Interface mutations in a minibinder designed against bacterial thioredoxin

The target was bacterial thioredoxin: MVKQVTDATFASETKNGVVLIDFWAPWCGPCRIQGPILDELAAEMGDKVTIAKVDVDQNPATASKFGIMSIPTLMVKKDDKVVETLVGVHRKEQLASILEKYL

The starting design was a 90-residue minibinder: ESLMQKFAKIMIDEMKEAVEKELKDEKVKRKFNLYFMFFQYVLEELVEGEITREEARELFRKKMSDEDAEKLMKFLDKQVEKYKKFKKNQ

In silico complex, binder last:
Amino acid sequence: MVKQVTDATFASETKNGVVLIDFWAPWCGPCRIQGPILDELAAEMGDKVTIAKVDVDQNPATASKFGIMSIPTLMVKKDDKVVETLVGVHRKEQLASILEKYL
Amino acid sequence: ESLMQKFAKIMIDEMKEAVEKELKDEKVKRKFNLYFMFFQYVLEELVEGEITREEARELFRKKMSDEDAEKLMKFLDKQVEKYKKFKKNQ
């Protein structure tokens, strides 16, 4: 349900519809809290949204392109346009409310 | 925006100015950005009391040589002092 995207697949996997992207890394403690929240969100929203994760250790080009300077950072795209940037851990209900605005 | 996020913007701007020429290379720029995110994480954990200074050193040693880790520890000590002053003025 939650997609793992790379520098090579980011553009194609995130260009259509409402997409939530989680920029994370294995060494980031708060990122481990955010991950399960996104799994639950994906289960609840189904195919209404695409939820993707980018490991910034392995995929630095994407993080650099979007100016990601801290993690976790969540980014919302609507039809290939960035519409939200959310720094820090966010609750499922807050994220659902934000995503609904763009459906 | 958290207090650490505000401080981090100041810190990264100063760091970029110091190494501006080296950051013209995109590979160097991407590596700088990745290490900055890691450094910011360690700084935040340290000032919040989630890790000790020795634990911070061990985190650095996992990603770099002992020599580079010690240089980064000296820089970390300076940023802790700068952060304390920054926080005090808020």

All structures and outcomes here were computed, so designs were judged by a predicted interface score and not by measured affinity.

Round 1 changed binder arginine 30 to glutamine and phenylalanine 38 to proline, and the variant was far inferior by the score to the starting baseline. Arg30 in helix 2 had rested against target Ala61, and Phe38 in helix 3 against target Trp27, but the variant could not be placed reliably. Proline removes the aromatic ring and tends to break helices, making it a plausible cause, although the mutations were not separated.

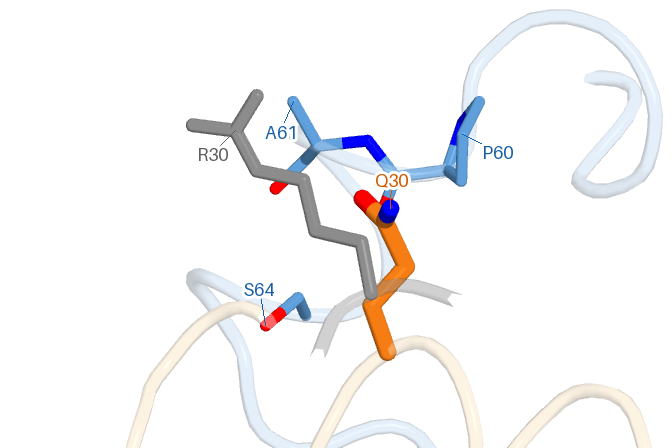
Arginine 30 to glutamine, with the old side chain in gray, the new one in orange, and target Pro60, Ala61 and Ser64 in blue. Here and below, any dashes link polar atoms that lie close in one sampled model; some don't hold up in repeat predictions, and the text doesn't count them.

In round 2, binder leucine 34 to isoleucine and methionine 37 to phenylalanine were together expected to reduce affinity greatly. From helix 3, Leu34 had contacted target Val56 and Asp57, while Met37 reached target Val56, Ile68, Met69 and Ser70. No dependable binding mode remained. Both replacements were hydrophobic, which suggested that this surface also required a particular shape.

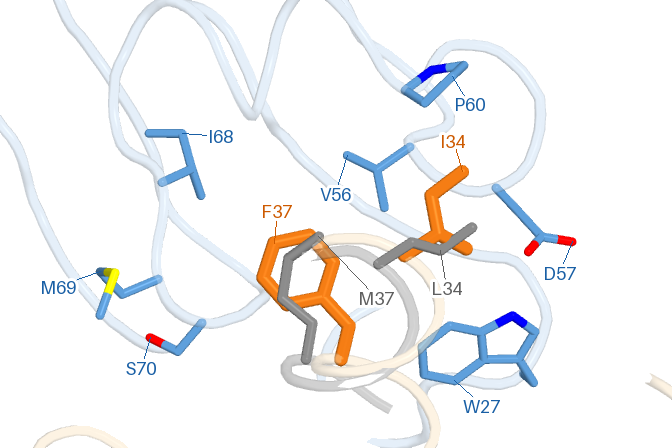
Leucine 34 to isoleucine and methionine 37 to phenylalanine, near target Val56, Asp57 and Met69.

Round 3 paired binder phenylalanine 36 to methionine with tyrosine 41 to serine. The score was essentially unchanged, and the baseline was kept. In helix 3, Phe36 had only grazed target Met69, and Met36 made no lasting contact. Ser41 retained the tyrosine's contact with target Trp27 but not with Cys28. Binder Gln5 also left target Val87, and binder Asn33 lost its hydrogen bond to target Ser64, so these interactions appeared dispensable in this design.

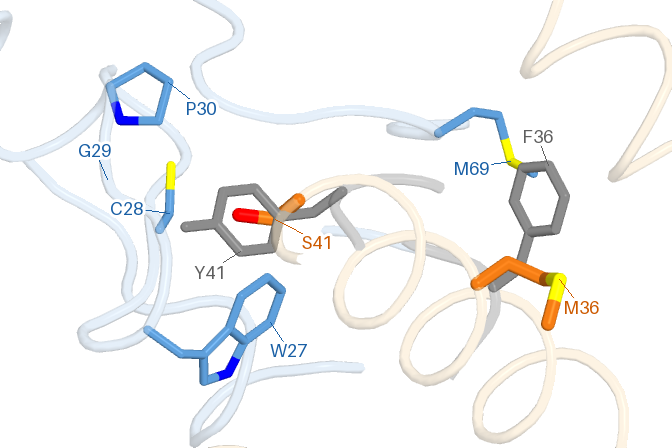
Phenylalanine 36 to methionine and tyrosine 41 to serine, near target Trp27, Cys28 and Met69.

Round 4 changed binder arginine 30 to histidine, which was inferior by the score. The arginine had leaned on target Ala61, whereas the histidine variant had no well-defined position on the target. A long, positively charged side chain may have suited this site better than a shorter, mostly neutral one, an idea also compatible with round 1.

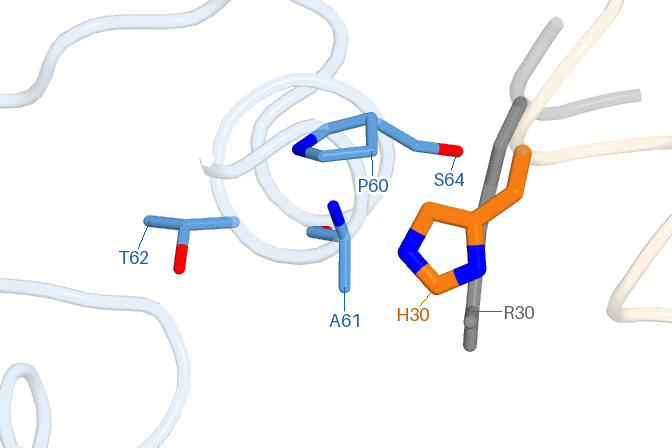
Arginine 30 to histidine, beside target Pro60, Ala61 and Ser64.

Binder leucine 34 to phenylalanine, in round 5, was expected to enhance affinity and became the baseline. Phe34 kept the leucine's contacts with target Val56 and Asp57 and added Trp27 and Pro60, probably because a broad ring can cover more of this surface and packs well against tryptophan and proline. Binder Lys31 now met target Pro60, and binder Phe32 met target Met69. Binder Asn33 lay against target Ser64 instead of hydrogen bonding to it, while binder Gln5 and Arg30 left target Val87 and Ala61, respectively.

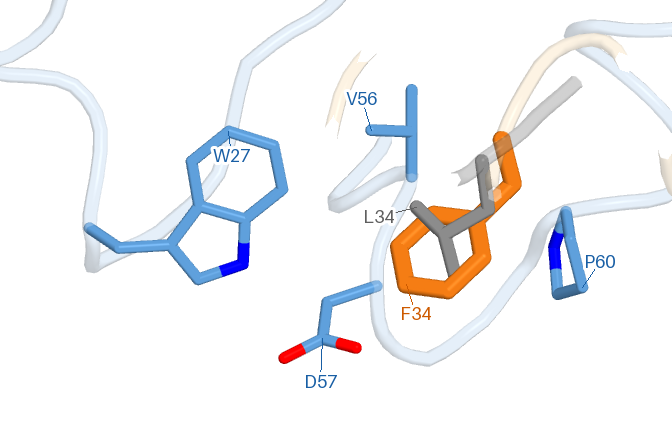
Leucine 34 to phenylalanine, among target Trp27, Val56, Asp57 and Pro60.

Round 6 changed binder methionine 37 to asparagine, giving a design far inferior by the score to the new baseline. Met37 had nestled among target Val56, Ile68, Met69, Ser70 and Ile71, and no credible complex was predicted with Asn37. A short, polar amide was presumably a poor substitute on this largely hydrophobic patch.

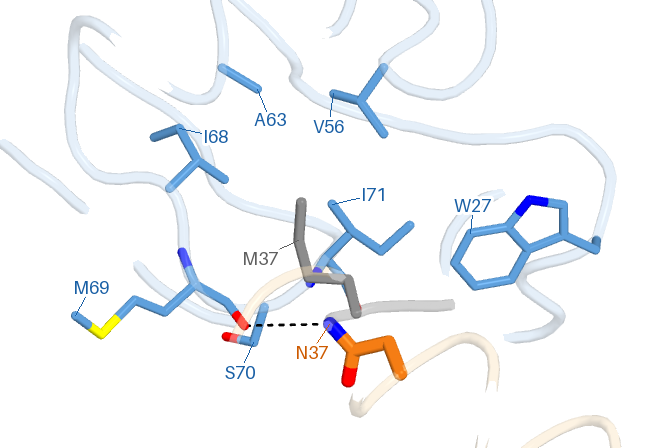
Methionine 37 to asparagine, facing target Val56 and Ile68 through Ile71.

Round 7 combined binder phenylalanine 7 to tyrosine with phenylalanine 34 to leucine, and the pair was expected to reduce affinity. Position 7 in helix 1 had no persistent target contact with either residue. Leu34 held none of the ring's contacts with target Trp27, Val56, Asp57 and Pro60, and binder Lys31, Phe32 and Asn33 lost their packing against target Pro60, Met69 and Ser64, respectively. This agreed with round 5, although an effect of Tyr7 could not be excluded.

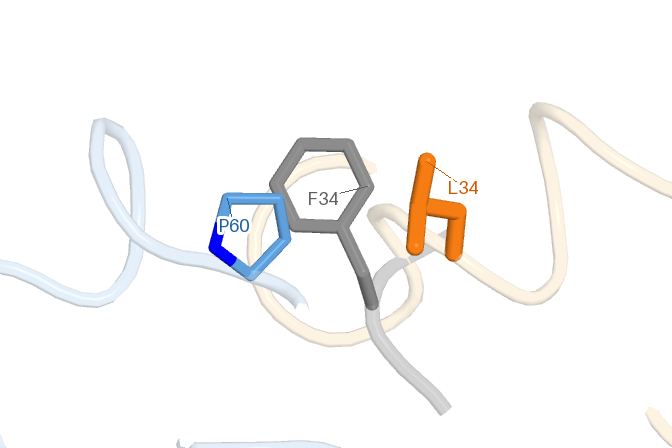
Phenylalanine 34 to leucine near target Pro60, with the old binder overlaid on the new pose.

In round 8, binder methionine 37 to tyrosine proved far inferior by the score. The methionine's fit against target Val56 and Ile68 through Ile71 gave way to an uncertain placement of the whole binder. The rigid ring may have been too bulky for the site, as may the phenylalanine in round 2.

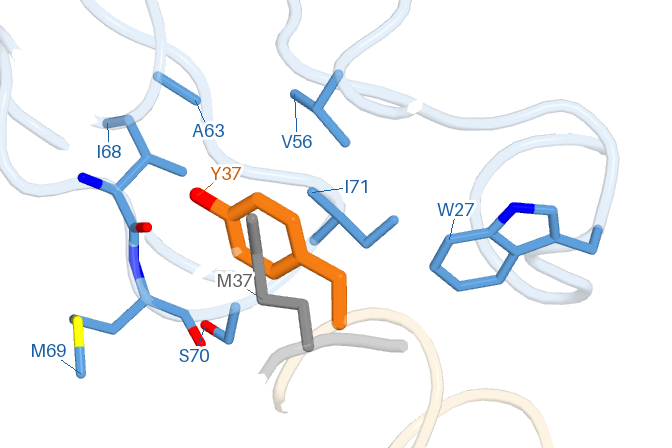
Methionine 37 to tyrosine, near target Val56, Ile68 and Met69.

Round 9 changed binder methionine 37 to valine, which was expected to reduce affinity. Val37 still touched target Met69, Ser70 and Ile71 but no longer reached Val56 or Ile68, and binder Phe32 and Asn33 both lost contact with target Met69. A small hydrophobic residue apparently preserved part of the fit but lacked the reach of methionine.

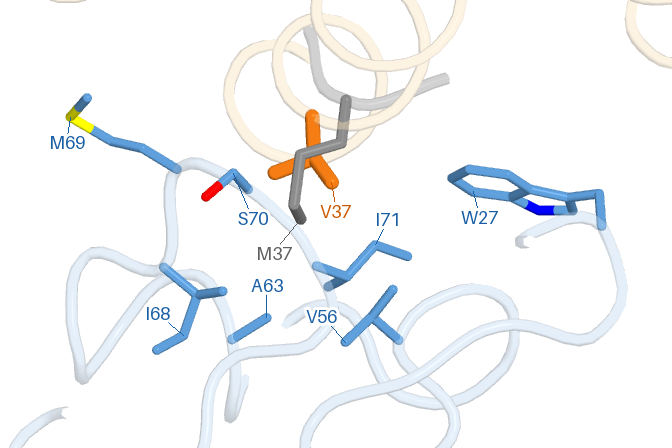
Methionine 37 to valine, with target Val56 and Ile68 through Ile71.

Round 10 introduced binder methionine 37 to lysine and lysine 63 to asparagine. By the score, the result was far inferior. In the baseline, Met37 had covered the patch around target Ile68, and Lys63 in helix 4 had formed a salt bridge with target Asp57. The variant yielded no trustworthy pose. Placing a charge on a hydrophobic surface and removing an ion pair could each have contributed.

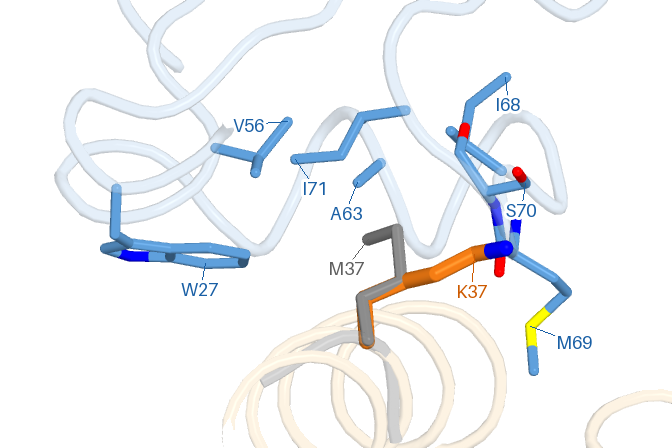
Methionine 37 to lysine near target Val56, Ile68 and Met69, with the variant overlaid on the earlier pose.

Binder isoleucine 12 to tryptophan and asparagine 33 to valine, in round 11, were expected to reduce affinity sharply. Ile12 in helix 1 had touched target Met69, while Asn33 in helix 3 had contacted target Ser64 and Met69 and hydrogen bonded to the backbone of target Ile68. The variant's binding mode was unresolved. A valine side chain cannot make that bond, and tryptophan may have crowded Met69, but their separate effects were unknown.

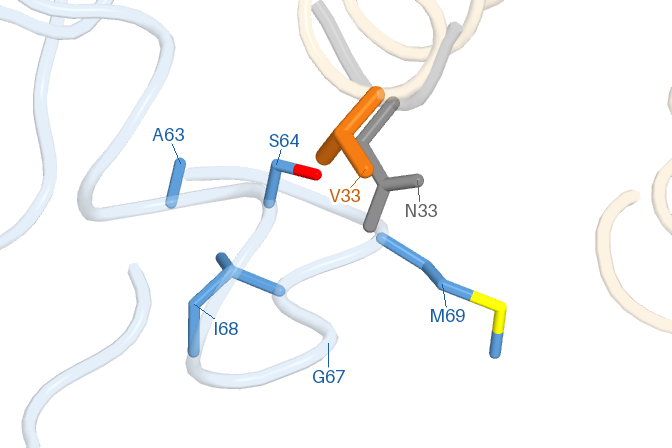
Asparagine 33 to valine, beside target Ser64, Ile68 and Met69.

Round 12 changed binder asparagine 33 to alanine and tyrosine 41 to lysine, and was far inferior by the score. No reliable arrangement replaced the one in which Asn33 bonded to the target backbone and Tyr41 lay against target Trp27. Loss of the amide was a reasonable explanation, since serine had been tolerated at position 41 in round 3, but the new charge might also have mattered.

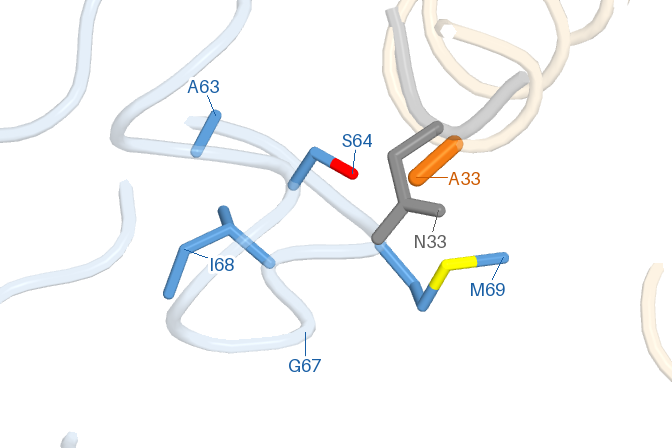
Asparagine 33 to alanine, near target Ser64, Gly67 and Ile68.

In round 13, binder phenylalanine 38 to glutamine was expected to reduce affinity substantially. Phe38 had packed against target Trp27, and with glutamine the binder could not be positioned with confidence. This single mutation suggested that the tryptophan needed an aromatic or at least hydrophobic partner here, consistent with round 1.

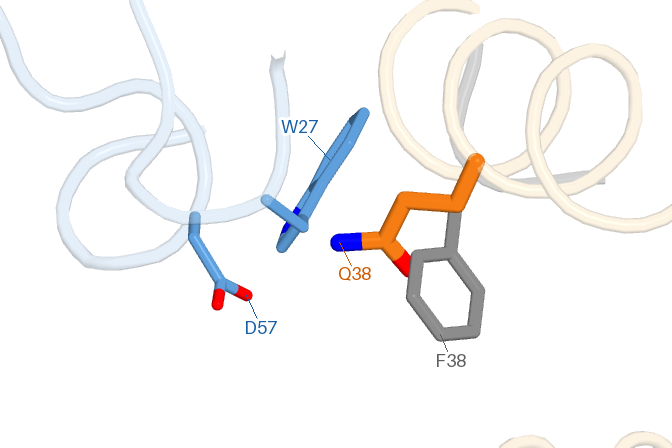
Phenylalanine 38 to glutamine near target Trp27 and Asp57, with the variant overlaid on the earlier pose.

Round 14 changed binder alanine 8 to serine and lysine 31 to asparagine. The variant was far superior by the score, and both mutations joined Phe34 in the baseline. Position 8 in helix 1 had no sustained target contact before or after. Asn31, in the loop leading into helix 3, touched target Pro60 as the lysine had, and binder Asn33 gained packing against target Ile68. Asparagine often caps the start of a helix and might have steadied this segment, but the small change in contacts did not explain so large a gain, and neither mutation was tested alone.

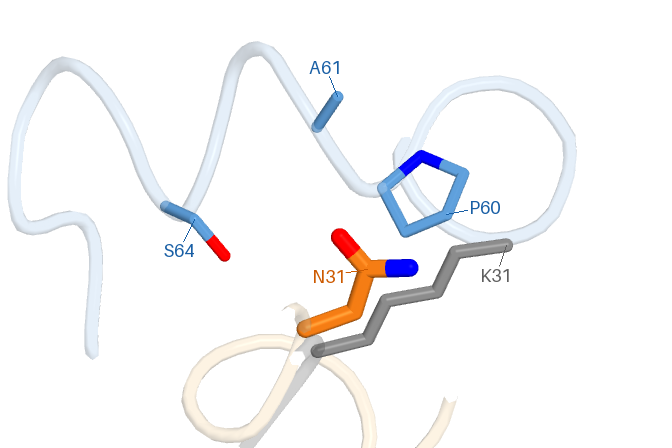
Lysine 31 to asparagine, beside target Pro60, Ala61 and Ser64.

Binder asparagine 33 to phenylalanine, in round 15, was far inferior by the score to the updated baseline. Phe33 stayed against target Ser64 and Met69 and added Gly67, but lost both the packing and the backbone hydrogen bond with target Ile68. Like valine and alanine, phenylalanine has no polar side-chain group, which supported the inference that this bond helped anchor the binder.

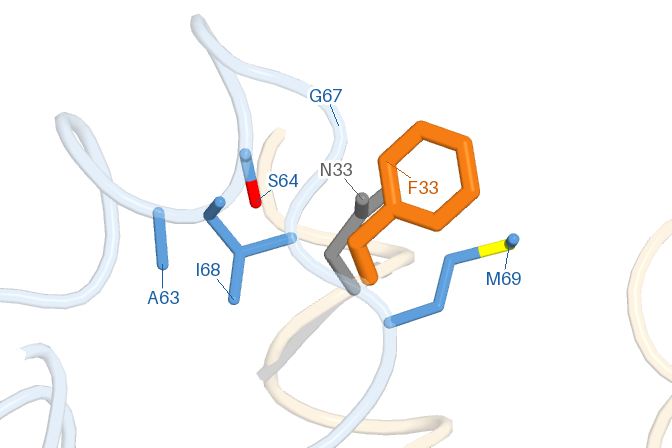
Asparagine 33 to phenylalanine, with target Ser64, Gly67, Ile68 and Met69.

Round 16 combined binder phenylalanine 36 to isoleucine with tyrosine 41 to phenylalanine, and a large reduction in affinity was expected. Position 36 contacted target Met69 and position 41 contacted target Trp27 both before and after, so the contacts did not account for the result. Different replacements at these positions had been neutral in round 3, on an earlier baseline.

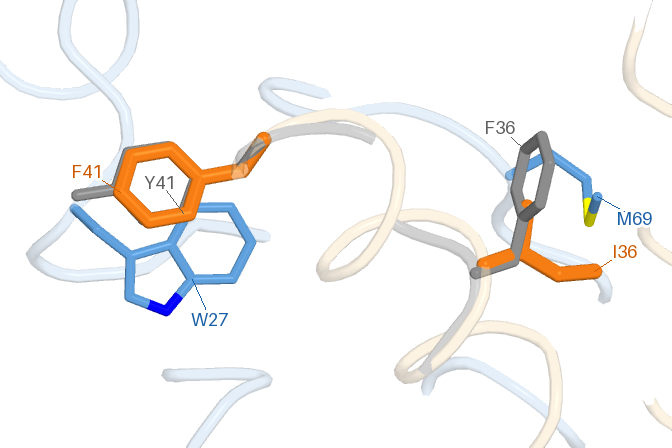
Phenylalanine 36 to isoleucine and tyrosine 41 to phenylalanine, near target Trp27 and Met69.

Round 17 changed binder asparagine 31 to glutamine and phenylalanine 34 to methionine, which left the design far inferior by the score. Asn31 had touched target Pro60, and Phe34 had covered target Val56, Asp57 and Pro60, but no convincing pose emerged for the variant. The longer amide may have fitted the loop poorly, or methionine may have failed to replace the flat ring.

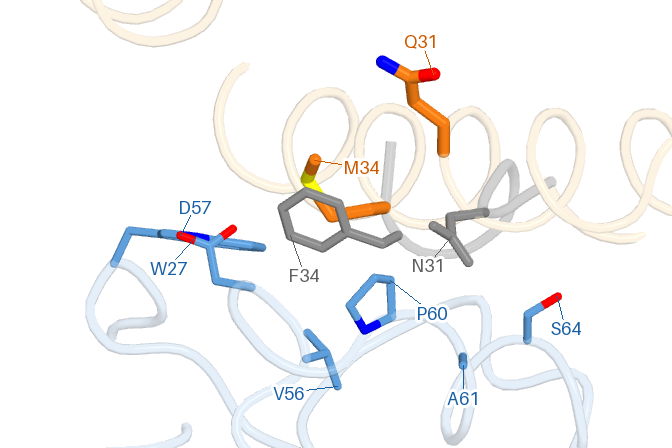
Asparagine 31 to glutamine and phenylalanine 34 to methionine, near target Val56, Asp57 and Pro60.

The best design came from round 14 and carried alanine 8 to serine, lysine 31 to asparagine and leucine 34 to phenylalanine. It was far superior to the starting design by the score, and its interface was predicted with confidence.

Its sequence was: ESLMQKFSKIMIDEMKEAVEKELKDEKVKRNFNFYFMFFQYVLEELVEGEITREEARELFRKKMSDEDAEKLMKFLDKQVEKYKKFKKNQ

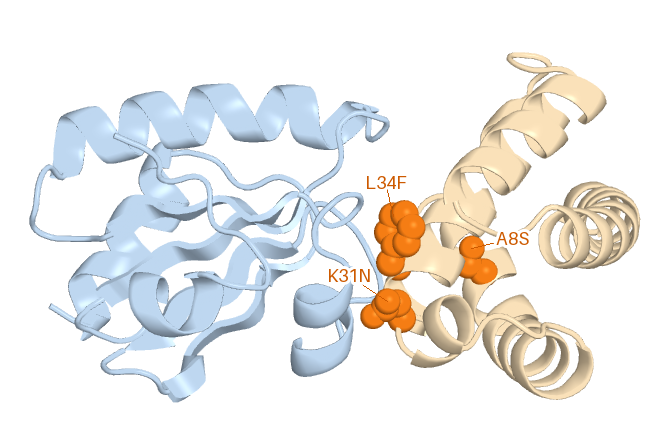
The final complex, with the target in pale blue, the binder in pale orange and the side chains that differ from the start as orange spheres.

Overall, the predictions favored an interface carried by binder helix 3. Its preferred residues were asparagine at position 33 to hydrogen bond with the backbone of target Ile68, an aromatic ring at 34 against target Val56, Asp57 and Pro60, a long, flexible, hydrophobic methionine at 37 along target Ile68 through Ile71, and phenylalanine at 38 against target Trp27. Binder Ser8 and Asn31 were favored as a pair. Around this core, binder Ile12, Phe32 and Phe36 gathered against target Met69, binder Tyr41 met target Trp27, the backbone of binder Arg30 hydrogen bonded to target Ser64, and binder Lys63 formed a salt bridge with target Asp57, although the value of each of these contacts was not isolated.

The predictions disfavored nonpolar residues at binder position 33, shorter, polar or aromatic residues at 37, loss of the ring at 34 or 38, and histidine at 30. Even conservative pairs of mutations were sometimes expected to reduce affinity greatly, so matching this target appeared to depend on side-chain shape as well as hydrophobicity.